# Designing a minibinder against an anti-sigma factor antagonist

Target, the anti-sigma factor antagonist: MKYTVEKTEKYVLFQLHEEKLTSITAPDLKTELVTLNAEGFNNIILNMTDVKYADSSGLSSILIGNRVCNNSGGLFVMCNVNDHVMKLLKISQLDTILTLLPTVEEGIDAVFLHEIQGDLEDEESAE

Starting binder: DEEEEEENKEEIELLAKFMYAFFLDFLDEAKELLSKIENSKDSEKRKRYEKELEDYTEDFVKVWPKMVKKLIELLEQQQ

Predicted complex (target, then binder):
Amino acid sequence: MKYTVEKTEKYVLFQLHEEKLTSITAPDLKTELVTLNAEGFNNIILNMTDVKYADSSGLSSILIGNRVCNNSGGLFVMCNVNDHVMKLLKISQLDTILTLLPTVEEGIDAVFLHEIQGDLEDEESAE
Amino acid sequence: DEEEEEENKEEIELLAKFMYAFFLDFLDEAKELLSKIENSKDSEKRKRYEKELEDYTEDFVKVWPKMVKKLIELLEQQQ
């Protein structure tokens, strides 16, 4: 599986360089996302710029990445999703669970806002 | 009219095929996790696999009813 990873203090920028997100790439993607979260990266921005097609196996691996980030209190964001993959997400209702933003920059902004909001709500709920 | 009906049939087929493959993927992963739980002699590793299976099942239960509702909606639009 071809990809690039940029690790920062607050998030991982993960760019998938595969044109097809299918059962061939899904196990590797699942492993990488879970491993990054286990290493302590609670916020992952998945850049989908190069992805043209996806199937259920590919999208299932993304859901697992989303679950592990959310369970650790972080945010999982998908960015630059093309019209074909977006149609699949909408008809399968996976768009109701995933955070989808147009650009990486918006994904980064969402991560920082999420951390601020989470900190404030945790303090209020502790009462 | 006939174009809308043809597109609706395509969406029904697409979603049904997606749901079928999605369900098989869930079963395959659950089967692997159950095997790891059964073969793990280390209590800590076994608990981690059990948690993973519970979380994976929660993901499935979160989305599956939504997919079912969408499929029913599309079938009703064929009127």

All structures and outcomes here were predicted by computer, and none was tested experimentally.

## The serine patch and the opposite helix

The first step put lysine in place of Leu15, proline in place of Asp25 and isoleucine in place of Glu52 in the binder. Leu15 had touched target Ile91, Asp25 had hydrogen-bonded to target Ser56 and Ser57, and Glu52 had no regular partner. Predicted binding was greatly reduced relative to the parent, the best design so far. No reliable complex emerged, perhaps because proline disrupted the first helix or lysine spoiled a nonpolar contact.

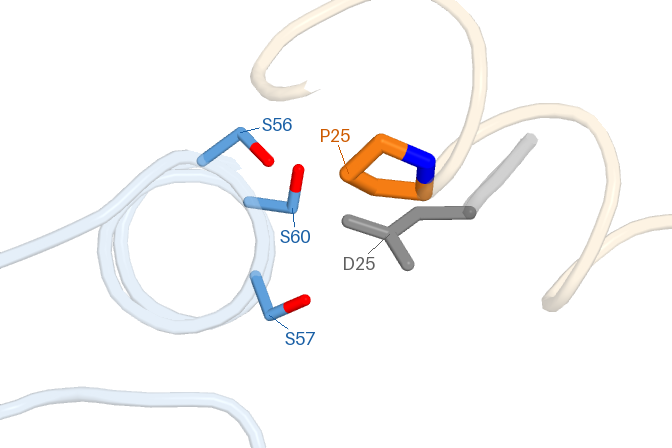
Proline (new, orange) in place of Asp25 (old, gray), overlaid on the parent's pose beside target Ser56, Ser57 and Ser60 (blue). The close-ups each come from a single predicted structure, whose polar contacts are dashed; the discussion ignores those that don't recur across predictions.

Next came asparagine in place of Asp25, the serines' partner, and alanine in place of Met67, which reached target Ser92 and Leu94 from the second helix. The pair sharply reduced predicted binding. Asn25 bonded to target Ser60 instead, Ala67 made no lasting contact, and binder Lys70 left target Ile91. Either swap could have been responsible.

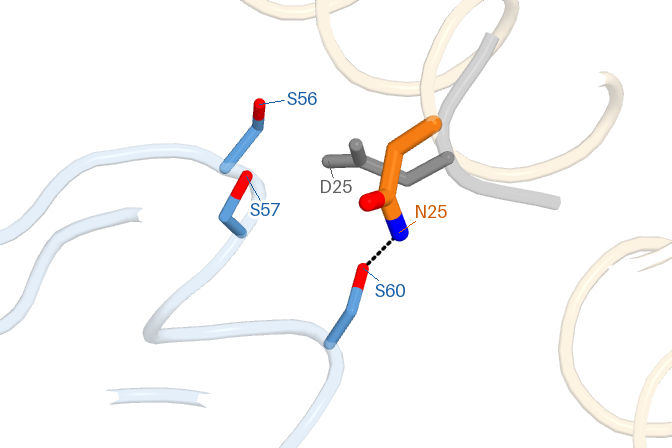
Asparagine in place of Asp25, near target Ser56, Ser57 and Ser60.

## Around target Arg67 and Gln93

Glycine in place of Ala21, which grazed target Ser56, accompanied glutamate in place of Asp59 and glutamine in place of Lys62. Asp59 had formed a salt bridge with target Arg67, and Lys62 had rested on target Ile97. Predicted binding improved, and this design became the parent. Glu59 traded the bridge for packing against target Leu63, while Gly21 and Gln62 made only light contact. Glutamate's longer reach may have helped, but no swap was tested alone.

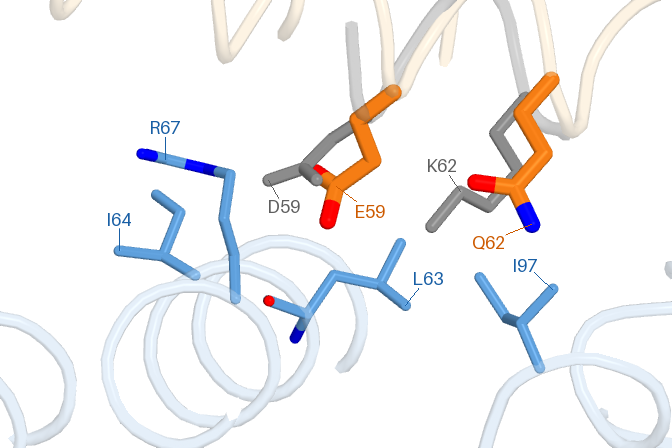
Glutamate in place of Asp59 and glutamine in place of Lys62, near target Leu63, Arg67 and Ile97.

The following step put glutamine in place of Asp55, arginine in place of Glu59 and asparagine in place of Lys66. On the target, Asp55 had touched Arg67; Glu59, Leu63; and Lys66, Gln93 and Thr96. Predicted binding was reduced. Each position kept a contact, but the hydrogen bond to Thr96 disappeared, and a positive charge near target Arg67 was probably unfavorable.

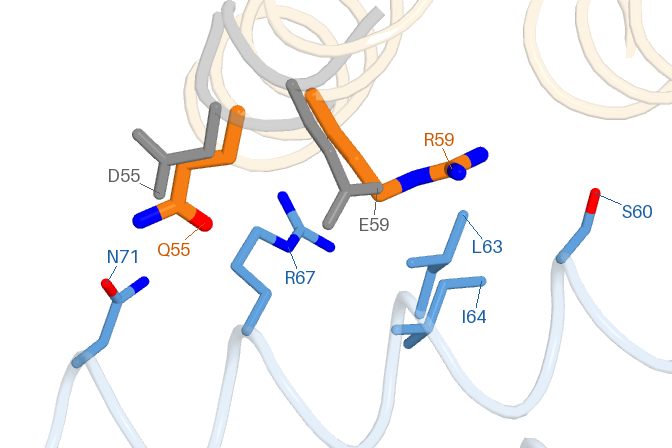
Arginine in place of Glu59 and glutamine in place of Asp55, near target Leu63 and Arg67.

Alanine in place of serine-bonding Asp25 was combined with arginine in place of Lys70 and phenylalanine in place of Leu74. Lys70 had lain against target Ile91 and Gln93, and Leu74 had brushed Ile91. This left predicted binding essentially unchanged. Arg70 hydrogen-bonded to Gln93 and Phe74 leaned on Ile91, possibly offsetting the lost serine bonds.

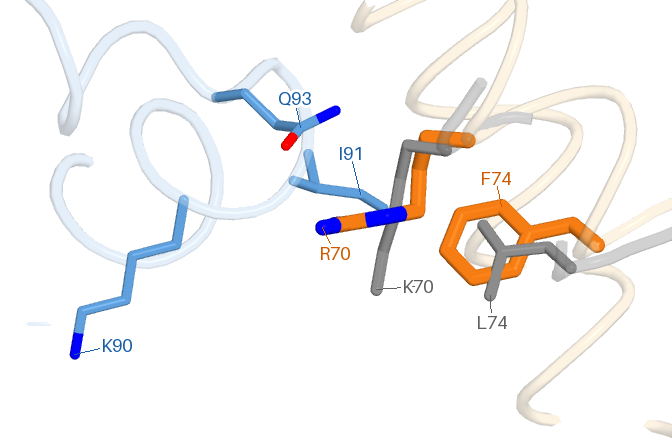
Arginine in place of Lys70 and phenylalanine in place of Leu74, near target Ile91 and Gln93.

## The hydrophobic center and its flanks

The same parent received threonine in place of Phe18, leucine in place of Asp25 and leucine in place of Lys66. Phe18 had nestled among target Ser56, Leu59, Leu88, Ser92 and Leu94; the other two had supplied hydrogen bonds. The swaps reduced predicted binding. Thr18 reached only Leu88, and the new leucines packed without hydrogen bonding, so both kinds of loss may have mattered.

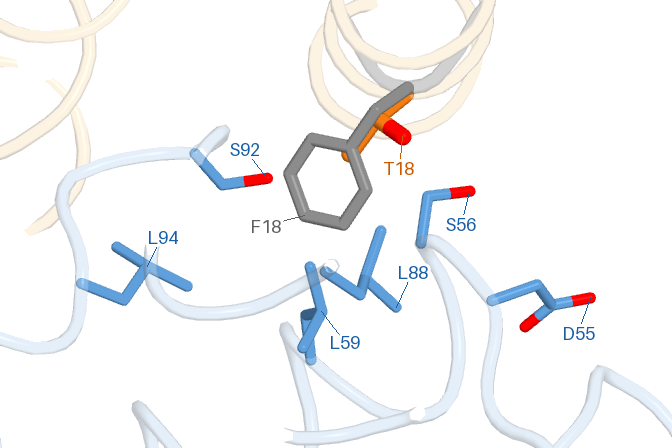
Threonine in place of Phe18, near target Leu59, Leu88 and Leu94.

Valine in place of Glu10, which had no steady partner, joined methionine in place of pocket residue Phe18 and serine in place of Asp25 at the serine patch. Predicted binding was reduced. Ser25 still bonded to target Ser57, but Met18 met only target Ser56. Binder Phe22 gained contacts, apparently without making up for the missing ring.

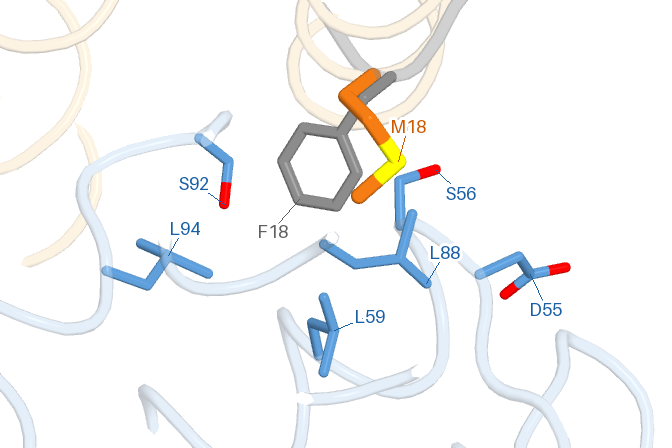
Methionine in place of Phe18, near target Ser56, Leu59 and Leu88.

Another step placed aspartate in place of Glu11, a neighbor of target Ile91, leucine in place of Phe18 in the pocket, and isoleucine in place of Lys66, the partner of target Thr96. Again predicted binding was reduced. Asp11 kept its contact, but Leu18 touched only target Leu88 and Ile66 lacked the hydrogen bond. Hydrophobicity alone seemed insufficient.

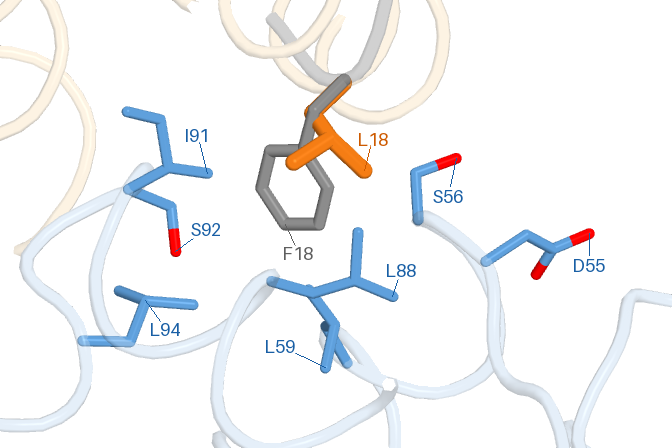
Leucine in place of Phe18, near target Leu59, Leu88 and Leu94.

Alanine in place of Leu14, which covered target Leu88 and Ile91, was paired with lysine in place of Glu59, beside target Leu63. A large reduction in predicted binding followed. Ala14 lost its contacts, whereas Lys59 still reached Leu63. Lost packing and a charge reversal near target Arg67 were both plausible causes.

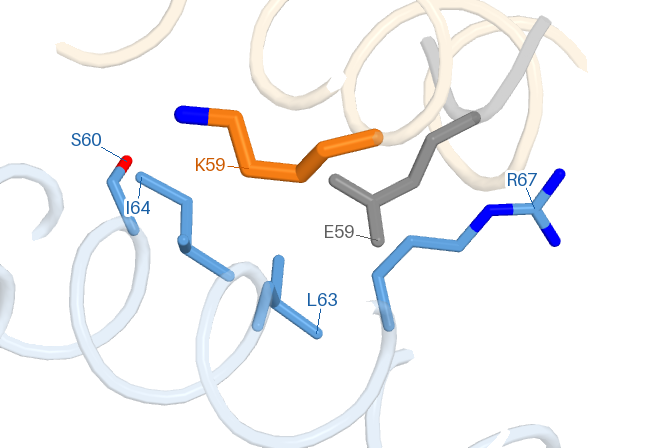
Lysine in place of Glu59, near target Leu63 and Arg67.

Phenylalanine in place of Glu11, serine in place of Asp55 and alanine in place of Glu59 altered the partners of target Ile91, Arg67 and Leu63, respectively. Together they reduced predicted binding. Phe11 stayed on Ile91, but Ser55 and Ala59 scarcely reached the target, suggesting that this flank needed longer or acidic side chains.

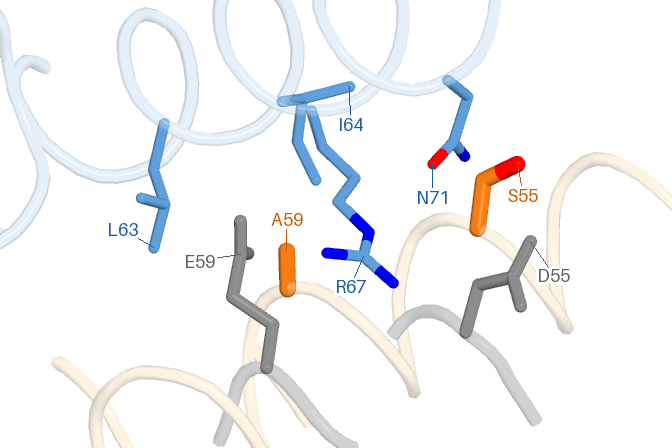
Alanine in place of Glu59 and serine in place of Asp55, near target Leu63, Arg67 and Asn71.

Isoleucine in place of unengaged Glu10 came with threonine in place of pocket-filling Phe18 and tyrosine in place of Gly21, which skimmed target Ser56. Predicted binding was strongly reduced. The binder shifted, with Tyr21 against the target serines and Thr18 bonded to Ser56, while binder Asp25 lost its bonds to target Ser57. Moving bulk from position 18 to 21 probably displaced the helix.

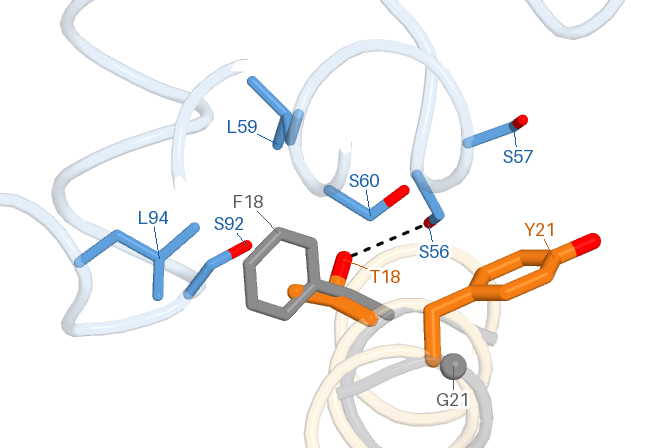
Threonine in place of Phe18 and tyrosine in place of Gly21, near target Ser56, Ser57 and Ser60, with the parent overlaid on the new pose.

The next swaps were tyrosine in place of Glu11, glutamine in place of Phe22 and tryptophan in place of Lys66. On the target, Glu11 had met Ile91; Phe22, Leu63; and Lys66, Gln93 and Thr96. Predicted binding was greatly reduced. The binder could not be placed with confidence, leaving no contacts to explain why.

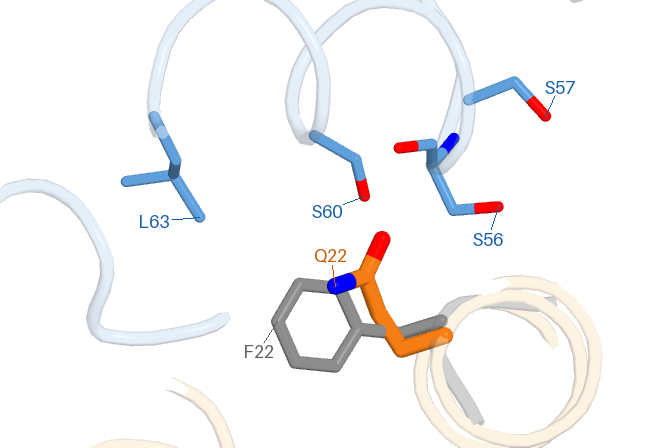
Glutamine in place of Phe22, overlaid on the parent's pose near target Ser60 and Leu63.

Tyrosine in place of Phe18 in the pocket was tried with arginine in place of Tyr56, which brushed target Ile64 and Arg67, and arginine in place of Lys66, bonded to target Thr96. This sharply reduced predicted binding. Tyr18 kept most pocket contacts and Arg66 kept the bond, but Arg56 lay close to target Arg67, and binder Glu29 lost its salt bridge to target Lys30. Charge repulsion or a poorly accommodated hydroxyl may have contributed.

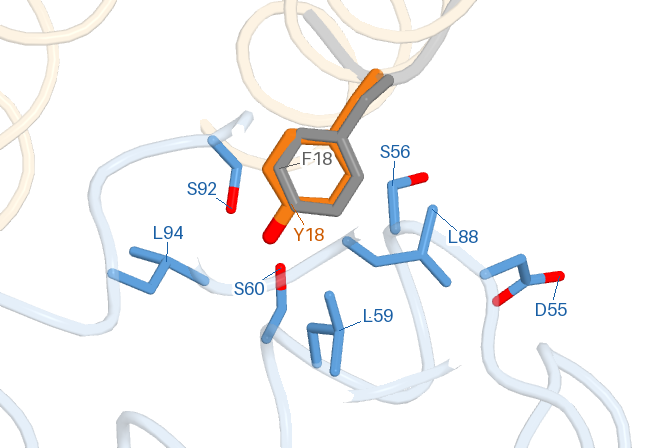
Tyrosine in place of Phe18, near target Ser56, Leu59, Ser92 and Leu94.

## The pocket and its polar rim

Asparagine in place of Asp25, the partner of target Ser56 and Ser57, was now paired with glycine in place of Pro65, which lacked a stable contact. Predicted binding improved, and both swaps were carried forward. Asn25 bonded to Ser57 and the Ser56 backbone, while binder Glu32 and Glu59 gained salt bridges to target Lys30 and Arg67, respectively. Removing proline may have relaxed the second helix, although its effect was not isolated.

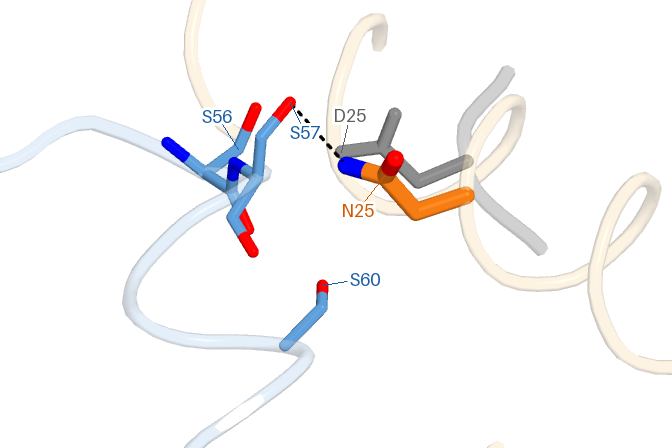
Asparagine in place of Asp25, near target Ser56, Ser57 and Ser60.

The new parent received methionine in place of Glu11, valine in place of Phe18 and serine in place of Lys66, at contacts with target Ile91, the pocket and target Thr96. Predicted binding was heavily reduced. Met11 retained Ile91, but Val18 only grazed the pocket and Ser66 missed Thr96. Both were probably too short.

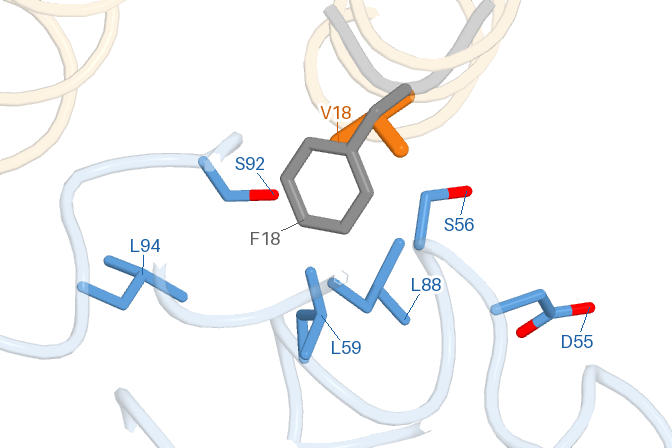
Valine in place of Phe18, near target Leu59, Leu88 and Leu94.

Threonine in place of Asn8, aspartate in place of Tyr56 and asparagine in place of Met67 followed. Asn8 had no steady partner, Tyr56 had skimmed target Ile64 and Arg67, and Met67 had touched target Ser92 and Leu94. With predicted binding improved, this became the parent. Thr8 remained unengaged, Asp56 formed a salt bridge with Arg67, and Asn67 hydrogen-bonded to the Ser92 backbone. Either polar pairing could explain the gain.

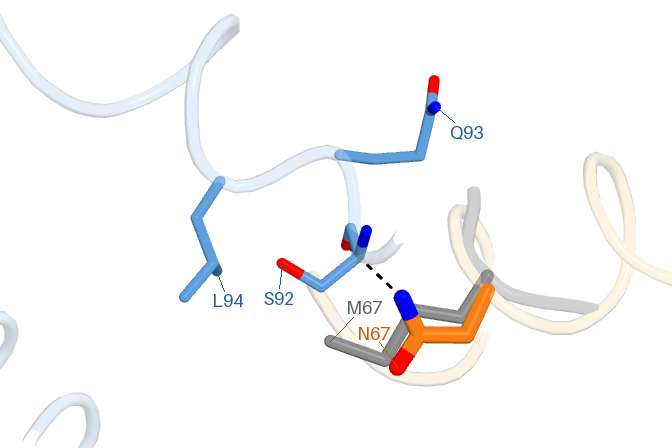
Asparagine in place of Met67, near target Ser92, Gln93 and Leu94.

## The surface around target Ile91

Isoleucine in place of Leu14, which spanned target Lys87, Leu88 and Ile91, accompanied glutamate in place of unengaged Arg48 and glutamate in place of Asp55, beside target Arg67. Predicted binding was about the same, and the parent stayed. Ile14 touched only Ile91, a loss perhaps balanced by new salt bridges from binder Glu55 to Arg67 and binder Glu10 to Lys87.

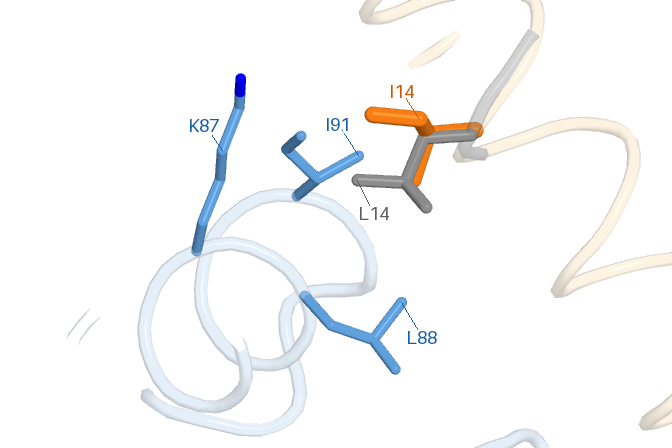
Isoleucine in place of Leu14, near target Lys87, Leu88 and Ile91.

Threonine in place of Leu15, leucine in place of Phe18 and asparagine in place of Lys66 changed the partners of target Ile91, the pocket, and target Gln93, Thr96 and Ile97. Predicted binding was greatly reduced. All three new residues made only glancing contact and the binder shifted, probably because several supports shrank together.

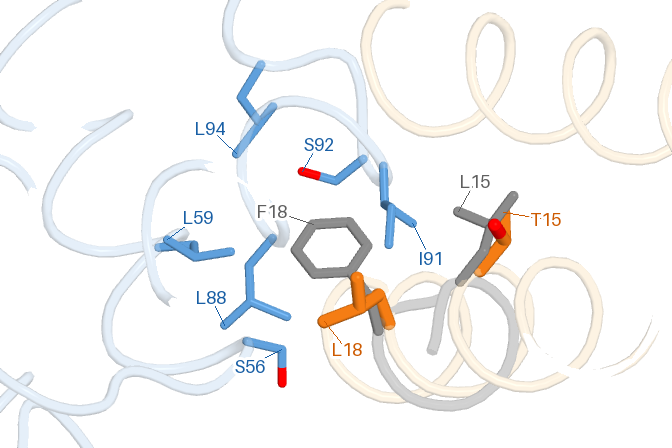
Leucine in place of Phe18 and threonine in place of Leu15, near target Leu88, Ile91 and Ser92.

## The whole interface

The best design carried Thr8, Gly21, Asn25, Asp56, Glu59, Gln62, Gly65 and Asn67. Its interface was confidently modelled, and its predicted binding was greatly improved over the start.

Final binder: DEEEEEETKEEIELLAKFMYGFFLNFLDEAKELLSKIENSKDSEKRKRYEKELEDDTEEFVQVWGKNVKKLIELLEQQQ

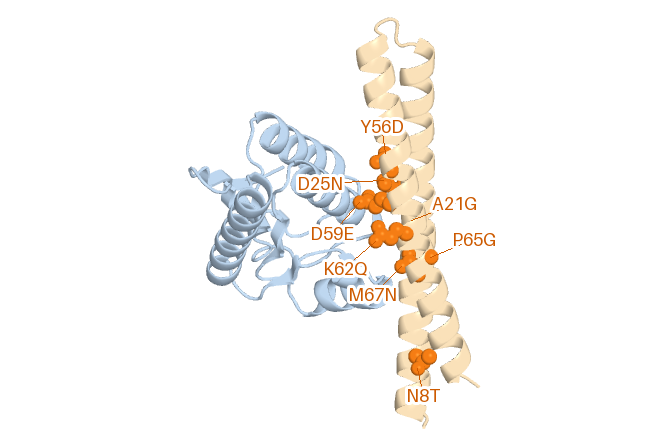
The final complex, with the target pale blue, the binder pale orange and the changed side chains as orange spheres.

The predictions favored a hydrophobic face on the binder's first helix: Phe18 in the pocket lined by target Leu59, Leu88 and Leu94, Leu14 and Leu15 against target Ile91, and Phe22 against target Leu63. Around it they favored acidic binder residues at 55, 56 and 59 facing target Arg67, with Glu29 and Glu52 facing target Lys30. In the final model, binder Asn25, Lys66 and Asn67 hydrogen-bonded to target Ser60, Thr96 and the Ser92 backbone, respectively.

Every design that replaced binder Phe18 or Lys66 had reduced predicted binding. The predictions also argued against positive charge at binder positions 56 and 59, alanine at 14 or 67, polar residues at 15 or 22, bulk at 21 and proline at 25. Because swaps always came in groups, each of these preferences remained an inference.